# Side-chain edits in a minibinder against a limonene-1,2-epoxide hydrolase domain-containing protein

The target, a limonene-1,2-epoxide hydrolase domain-containing protein from Pseudomonadota, was represented by this sequence: MTKQEEIVLNFIGAYGKSWPADLAAALEPLAEDAYYQIVVPTIPPVVGRDRILAEHELMKQKVLDQRHDMKSWGSHGNTVFTERVDWSLRNGKWSPVPLVAVFDLNDDGQIVAWREYLDLVHISKSHGLTVDQMIESLDLDLNSASA

The starting design was a 65-residue minibinder: SEEEKKENRELLKKQFKKVIEYRKKNGKVVNEEFLAFIDKVIEEYVDNTDKETLEEIAKQGPPPD

The two are predicted to dock like this:
């Protein structure tokens, strides 16, 4: 296991272990100017560790618990790929989302990019939502701006 | 009604005890912040969700191993 892979796997582990508590501490491995994109390409990225934290504080009101079932991982330099099935507890129901998350690290080992590839149709059906409703639920920057 | 809210609150408390037990079994955080968050969620559901829907939520189990 490379150093880069270890950093990312530890991040995912700590993040899942603490969610929905201790979010600021869980996000400390992010660089100050990091970006997070929950669904590439449909949902725009959130840029900045403080903004990512604010968006995660909103998300926890809808997602009460999480479990990240790691399937495989690999890396190329400072880019780390993780294939997972992520389970989330939403409206009292645990639902699975197969996904690939891609992380870029800087030379200091901080996460500068965190982007996820998943099937919006699948996740929408799993939650009993239309695709548009699912996008609105996931695009917390839009919901935050509208509030 | 206040009686219906009390019933729904007890139903949800039982369900979220299962969530807490699941977290403890899996080494996940169960601290004062988490417990306060769960209490807030329970009250939000009591205030905003009908009993039939709450009963369906209470039937949900943890994800498969």
């Amino acid at each position: 296991m490379t150093k880069q892979e270890e950093i990312v796997l530890n991040f995912i582990g700590a993040y899942g272990k603490s969610w929905p508590a201790d979010l600021a501490a869980a996000l400390e491995p992010l660089a100050e100017d990091a970006y997070y994109q929950i669904v590439v390409p449909t949902i725009p990225p959130v840029v900045g560790r403080d903004r990512i934290l604010a968006e995660h504080e909103l998300m926890k009101q809808k997602v009460l618990d999480q479990r990240h079932d790691m399937k495989s991982w690999g890396s190329h330099g400072n880019t780390v790929f993780t294939e997972r099935v992520d389970w989330s507890l939403r409206n009292g129901k645990w639902s699975p989302v197969p996904l690939v998350a891609v992380f870029d690290l800087n030379d200091d080992g901080q996460i500068v990019a965190w982007r996820e590839y998943l099937d919006l149709v699948h996740i929408s059906k799993s939650h009993g939502l239309t695709v548009d409703q699912m996008i609105e639920s996931l695009d917390l920057d839009l919901n935050s701006a509208s509030a | 009604s206040e009686e219906e809210k009390k019933e729904n609150r007890e139903l949800l408390k039982k369900q979220f005890k299962k969530v807490i037990e699941y977290r403890k079994k899996n080494g996940k955080v169960v601290n004062e912040e988490f417990l306060a968050f769960i209490d807030k969620v329970i009250e939000e559901y009591v205030d905003n969700t009908d009993k039939e829907t709450l009963e369906e939520i209470a039937k949900q189990g943890p994800p498969p191993d």

The site on the target took in the helical residues G16, K17, S18, K60 and Q61, the adjoining W19–D22 loop, the strand residues L64–R67, W87, L89, K93 and W94, and the loop residues N91 and G92. All structures were predicted and all outcomes inferred from them, with nothing measured. Each mutant was compared with the baseline, the best design up to that point. Edits always refer to the binder.

## F37Y

The F37Y mutant was predicted to bind worse than the starting design. On the binder's second helix, F37 had packed against target P20, K60 and L64. The mutant could not be placed reliably, but a hydroxyl may have been hard to accommodate among these largely nonpolar contacts.

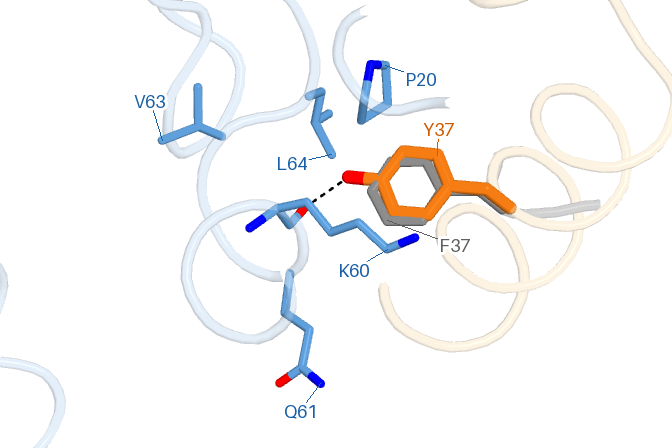
F37Y beside target P20, K60 and L64, with the old side chain gray, the new one orange and target residues blue. Only one of the repeated predictions is pictured each time, with dashes for its possible hydrogen bonds; only those that persist from model to model count as bonds in the text.

## E33K and V41A

With E33K and V41A, both in the second helix, the modelled interaction became much weaker. E33 had lain against target A21, hydrogen-bonded to the D22 backbone and formed a salt bridge with K60, while V41 had covered target L64. No dependable pose emerged. Charge reversal beside K60, reduced cover over L64, or both could have been responsible.

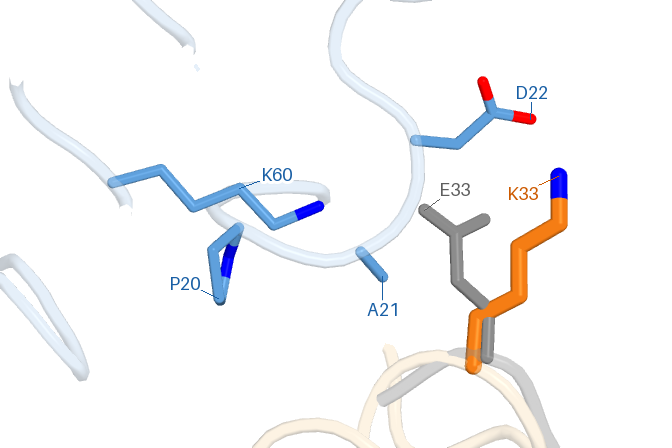
E33K with target P20, A21, D22 and K60.

## F16Y

F16Y, in the first helix, scored below the baseline. Tyrosine rested on target L64 just as phenylalanine had, and binder G61 gained a backbone hydrogen bond to target W94. These contacts did not explain the decline, although a polar group beside leucine might have been unfavorable.

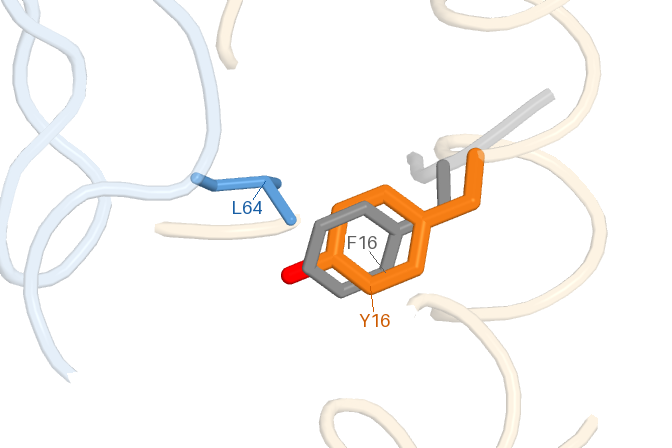
F16Y next to target L64.

## T49F

T49F left predicted binding essentially unchanged. The loop threonine had made no consistent contact with the target, and phenylalanine only grazed target N91. The starting design remained the baseline.

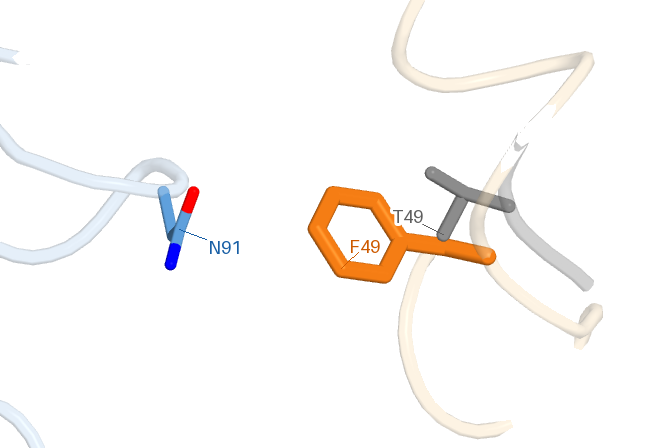
T49F near target N91.

## E33N and I57Y

The mutant combining E33N and I57Y was less likely to bind, by the model. Asparagine removed the charge that had paired with target K60, and tyrosine enlarged a third-helix residue that had sat against target N91 and G92. Its placement was uncertain, and the effects of the two edits could not be separated.

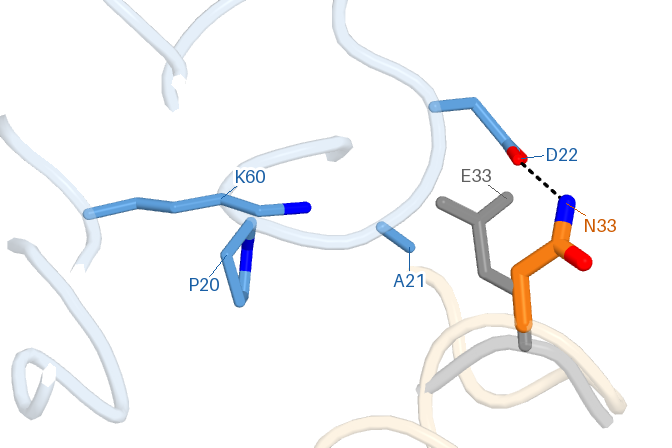
E33N with target P20, A21, D22 and K60.

## K28E and F34N

The modelled interface deteriorated sharply with K28E and F34N. From a binder loop, K28 had hydrogen-bonded to the backbones of target G16 and Q66, lain along K17 and formed a salt bridge with D65. F34, in the second helix, had packed on target P20. The model found no convincing pose. Glutamate would be expected to repel D65, and asparagine to cover the proline poorly, so either edit could have contributed.

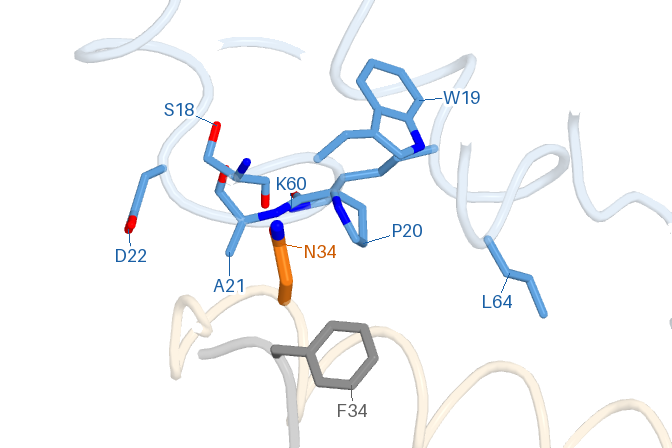
F34N, with the mutant laid onto the earlier design's pose, near target S18–D22, K60 and L64.

## Q15Y and T49F

Together, Q15Y and T49F were predicted to bind far better. Neither original residue had engaged the target consistently. Y15, on the first helix, now brushed target L89 and G92, and F49 again grazed N91, while binder Q60 lost its contact with target K93.

Because T49F alone had been neutral, the gain probably depended on Y15, either by itself or in concert with F49. An aromatic ring could shield the nonpolar surface of leucine and glycine, though such light contacts hardly accounted for so large a change. This mutant became the baseline, and both edits were carried forward.

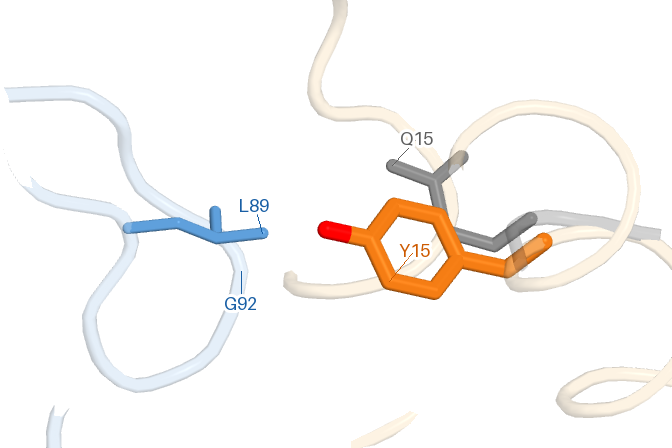
Q15Y near target L89 and G92.

## Q60N

Q60N made the modelled interaction stronger. Glutamine, in the binder's C-terminal loop, had simply packed against target G92. Asparagine kept that contact and added a hydrogen bond to the G92 backbone, suggesting that the shorter side chain placed its amide more suitably. The edit joined Q15Y and T49F in the baseline.

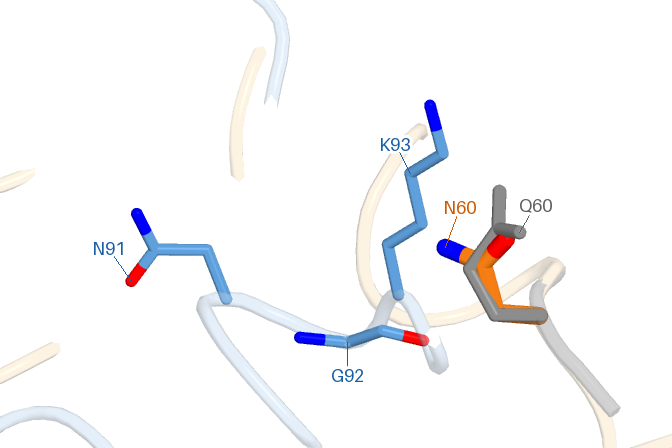
Q60N with target N91, G92 and K93.

## F49Y and P64F

The mutant carrying F49Y and P64F scored far below the new baseline. Y49 gained a hydrogen bond to target N91. In the binder's tail, P64 had packed on target W87 and made a backbone hydrogen bond to R67. F64 spread across R67, W87 and W94 but lacked that bond, and binder P63 lost its contact with R67. Proline's rigidity may have helped position the tail, although neither edit was tested alone.

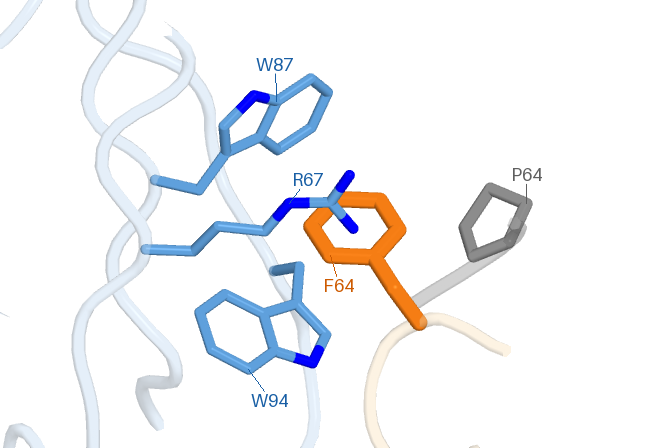
P64F with target R67, W87 and W94, the old binder laid onto the new pose.

## Y15W and P63K

Predicted binding was much worse with Y15W and P63K. Y15 had rested on target G92 in the baseline, and tryptophan covered both G92 and L89. P63 had nestled against target R67, W87 and W94, whereas lysine made only glancing contact with W94. Binder Y22 also lost its packing on W94, and P64 its hydrogen bond to R67.

Gains elsewhere did not compensate: binder Y45 and P62 formed hydrogen bonds with target N91 and W94, respectively, and I57 reached G92. A flexible, positive side chain plausibly fitted poorly beside arginine and tryptophan, but W15 may have shared the blame.

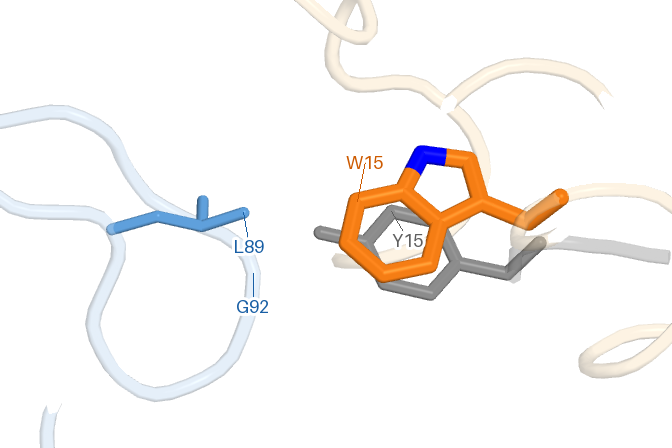
Y15W near target L89 and G92.

## F16A

F16A greatly weakened the modelled interaction. Alanine no longer held the contact with target L64, and binder P63 lost its packing on target W87. Binder Y15 picked up L64, while F37 and Y45 made new contacts with target V63 and K62, respectively, apparently without replacing the missing ring. Taken with F16Y, this suggested that the position needed both bulk and a nonpolar character.

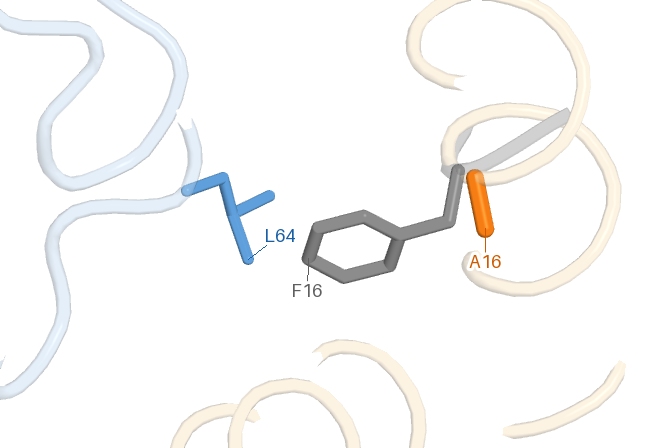
F16A next to target L64.

## E33R

By the model, the E33R mutant was much less likely to bind. Glutamate had sat near the like charge of target D22, and arginine formed a salt bridge there instead. However, the bridge to target K60, the packing on A21 and the hydrogen bond to the D22 backbone all disappeared, although binder V29 gained contact with A21 and I57 with G92. The original contacts seemed to outweigh any repulsion from D22, consistent with the declines of the mutants containing K33 or N33.

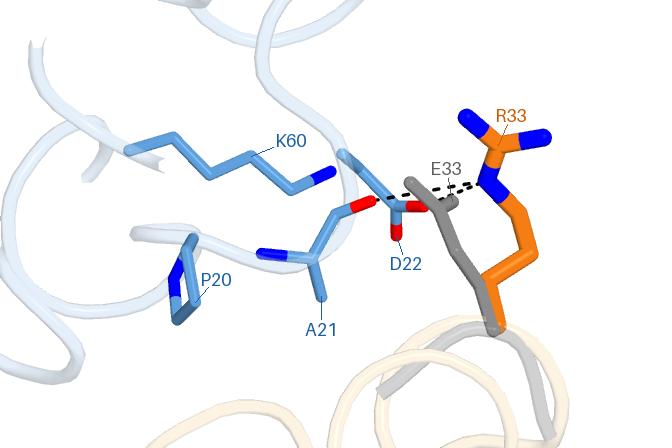
E33R with target P20, A21, D22 and K60.

## V29Y and F37H

V29Y with F37H caused a large deterioration of the modelled interface. Y29 preserved valine's loop contacts, a backbone-to-backbone hydrogen bond with target K17 and packing on S18, and also leaned on K17. H37 retained target P20 and K60, reached Q61 and hydrogen-bonded to the K60 backbone, but no longer packed on L64. Binder Y45 gained a bond to the target N91 backbone. As with F37Y, a more polar ring may have been unsuitable, though the bulk of Y29 could also have mattered.

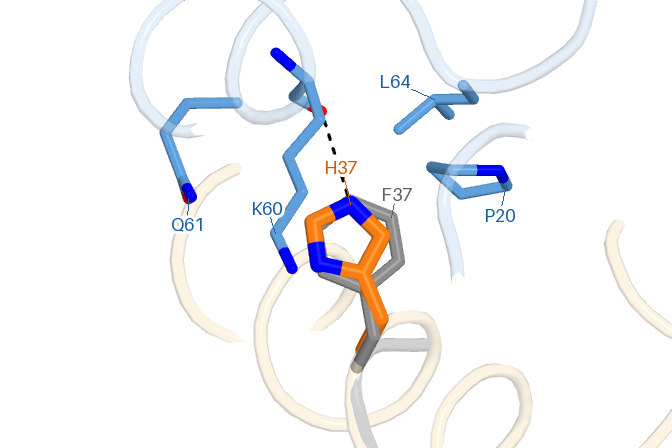
F37H with target P20, K60, Q61 and L64.

## R23Y

R23Y scored far below the baseline. From the first helix, R23 had hydrogen-bonded to the target W19 backbone, and had both packed against D65 and formed a salt bridge with it. The mutant's binding mode was unresolved, but a neutral tyrosine could not have supplied that charge pairing, which probably helped anchor the helix.

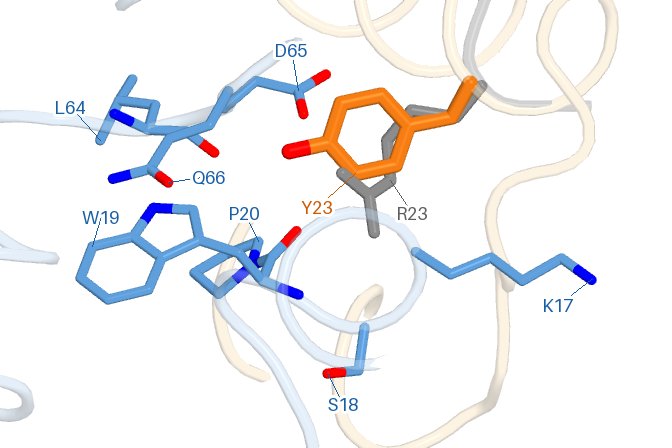
R23Y, with the mutant laid onto the earlier design's pose, near target K17–P20 and L64–Q66.

## I57Y

On its own, I57Y was predicted to bind much worse. Isoleucine had packed on target N91, and tyrosine added a hydrogen bond to its backbone and contact with G92. Meanwhile, binder N60 lost its packing on G92, and R23 its packing on target D65. The larger ring may have displaced neighboring contacts, which would also fit the earlier decline with E33N and I57Y.

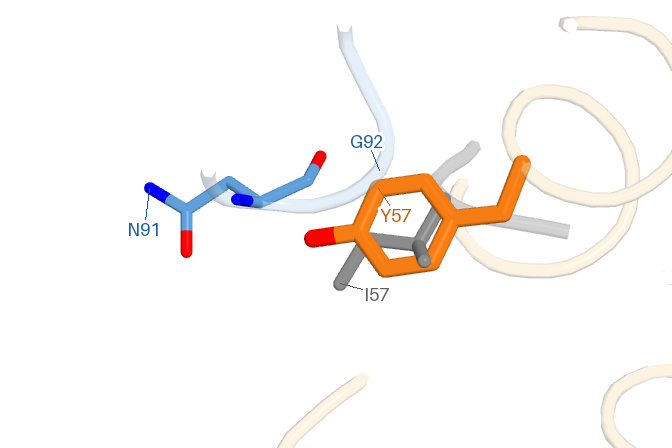
I57Y with target N91 and G92.

## V29L and N60D

The modelled interaction was far weaker with V29L and N60D. Leucine kept valine's contacts with target K17 and S18 and extended to D22. Aspartate packed against target G92 and K93 but lost the hydrogen bond to the G92 backbone, while binder I57 gained contact with G92. Unlike asparagine, a charged aspartate side chain cannot donate a hydrogen bond, which offered one explanation, though an effect of L29 could not be excluded.

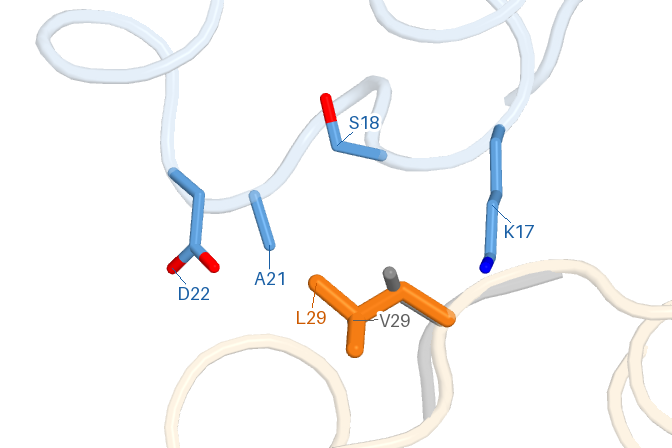
V29L with target K17, S18, A21 and D22.

## The resulting design and the target's preferences

The best design carried Q15Y, T49F and Q60N, had a confidently modelled interface and was predicted to bind far better than the start: SEEEKKENRELLKKYFKKVIEYRKKNGKVVNEEFLAFIDKVIEEYVDNFDKETLEEIAKNGPPPD

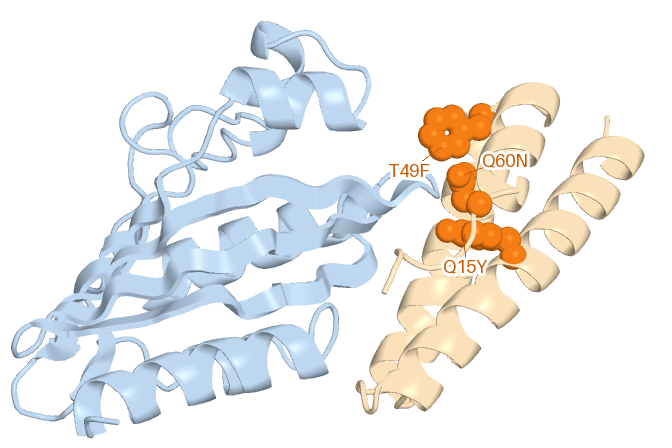
The final complex, with the target pale blue, the binder pale orange and side chains that differ from the start shown as orange spheres.

The predictions favored nonpolar cover of target L64 and P20, provided by binder F16, F34, F37 and V41. Around this patch, they favored positive side chains at binder positions 23 and 28, facing target D65, and glutamate at 33, facing K60. At the target's N91–G92 loop, the preferred binder combination was Y15, a compact I57 and the short amide of N60, with F49 of uncertain value. Binder prolines 63 and 64 suited the target surface of R67, W87 and W94, and the backbone at V29 paired with target K17. The evidence for positions 15, 28, 29, 34, 41, 63 and 64 came only from paired edits.

The predictions argued against shrinking F16, making the rings at 16 or 37 more polar, removing the paired charges, or placing tyrosine at 57. New hydrogen bonds and salt bridges did not rescue modelled binding in mutants that gave up established contacts.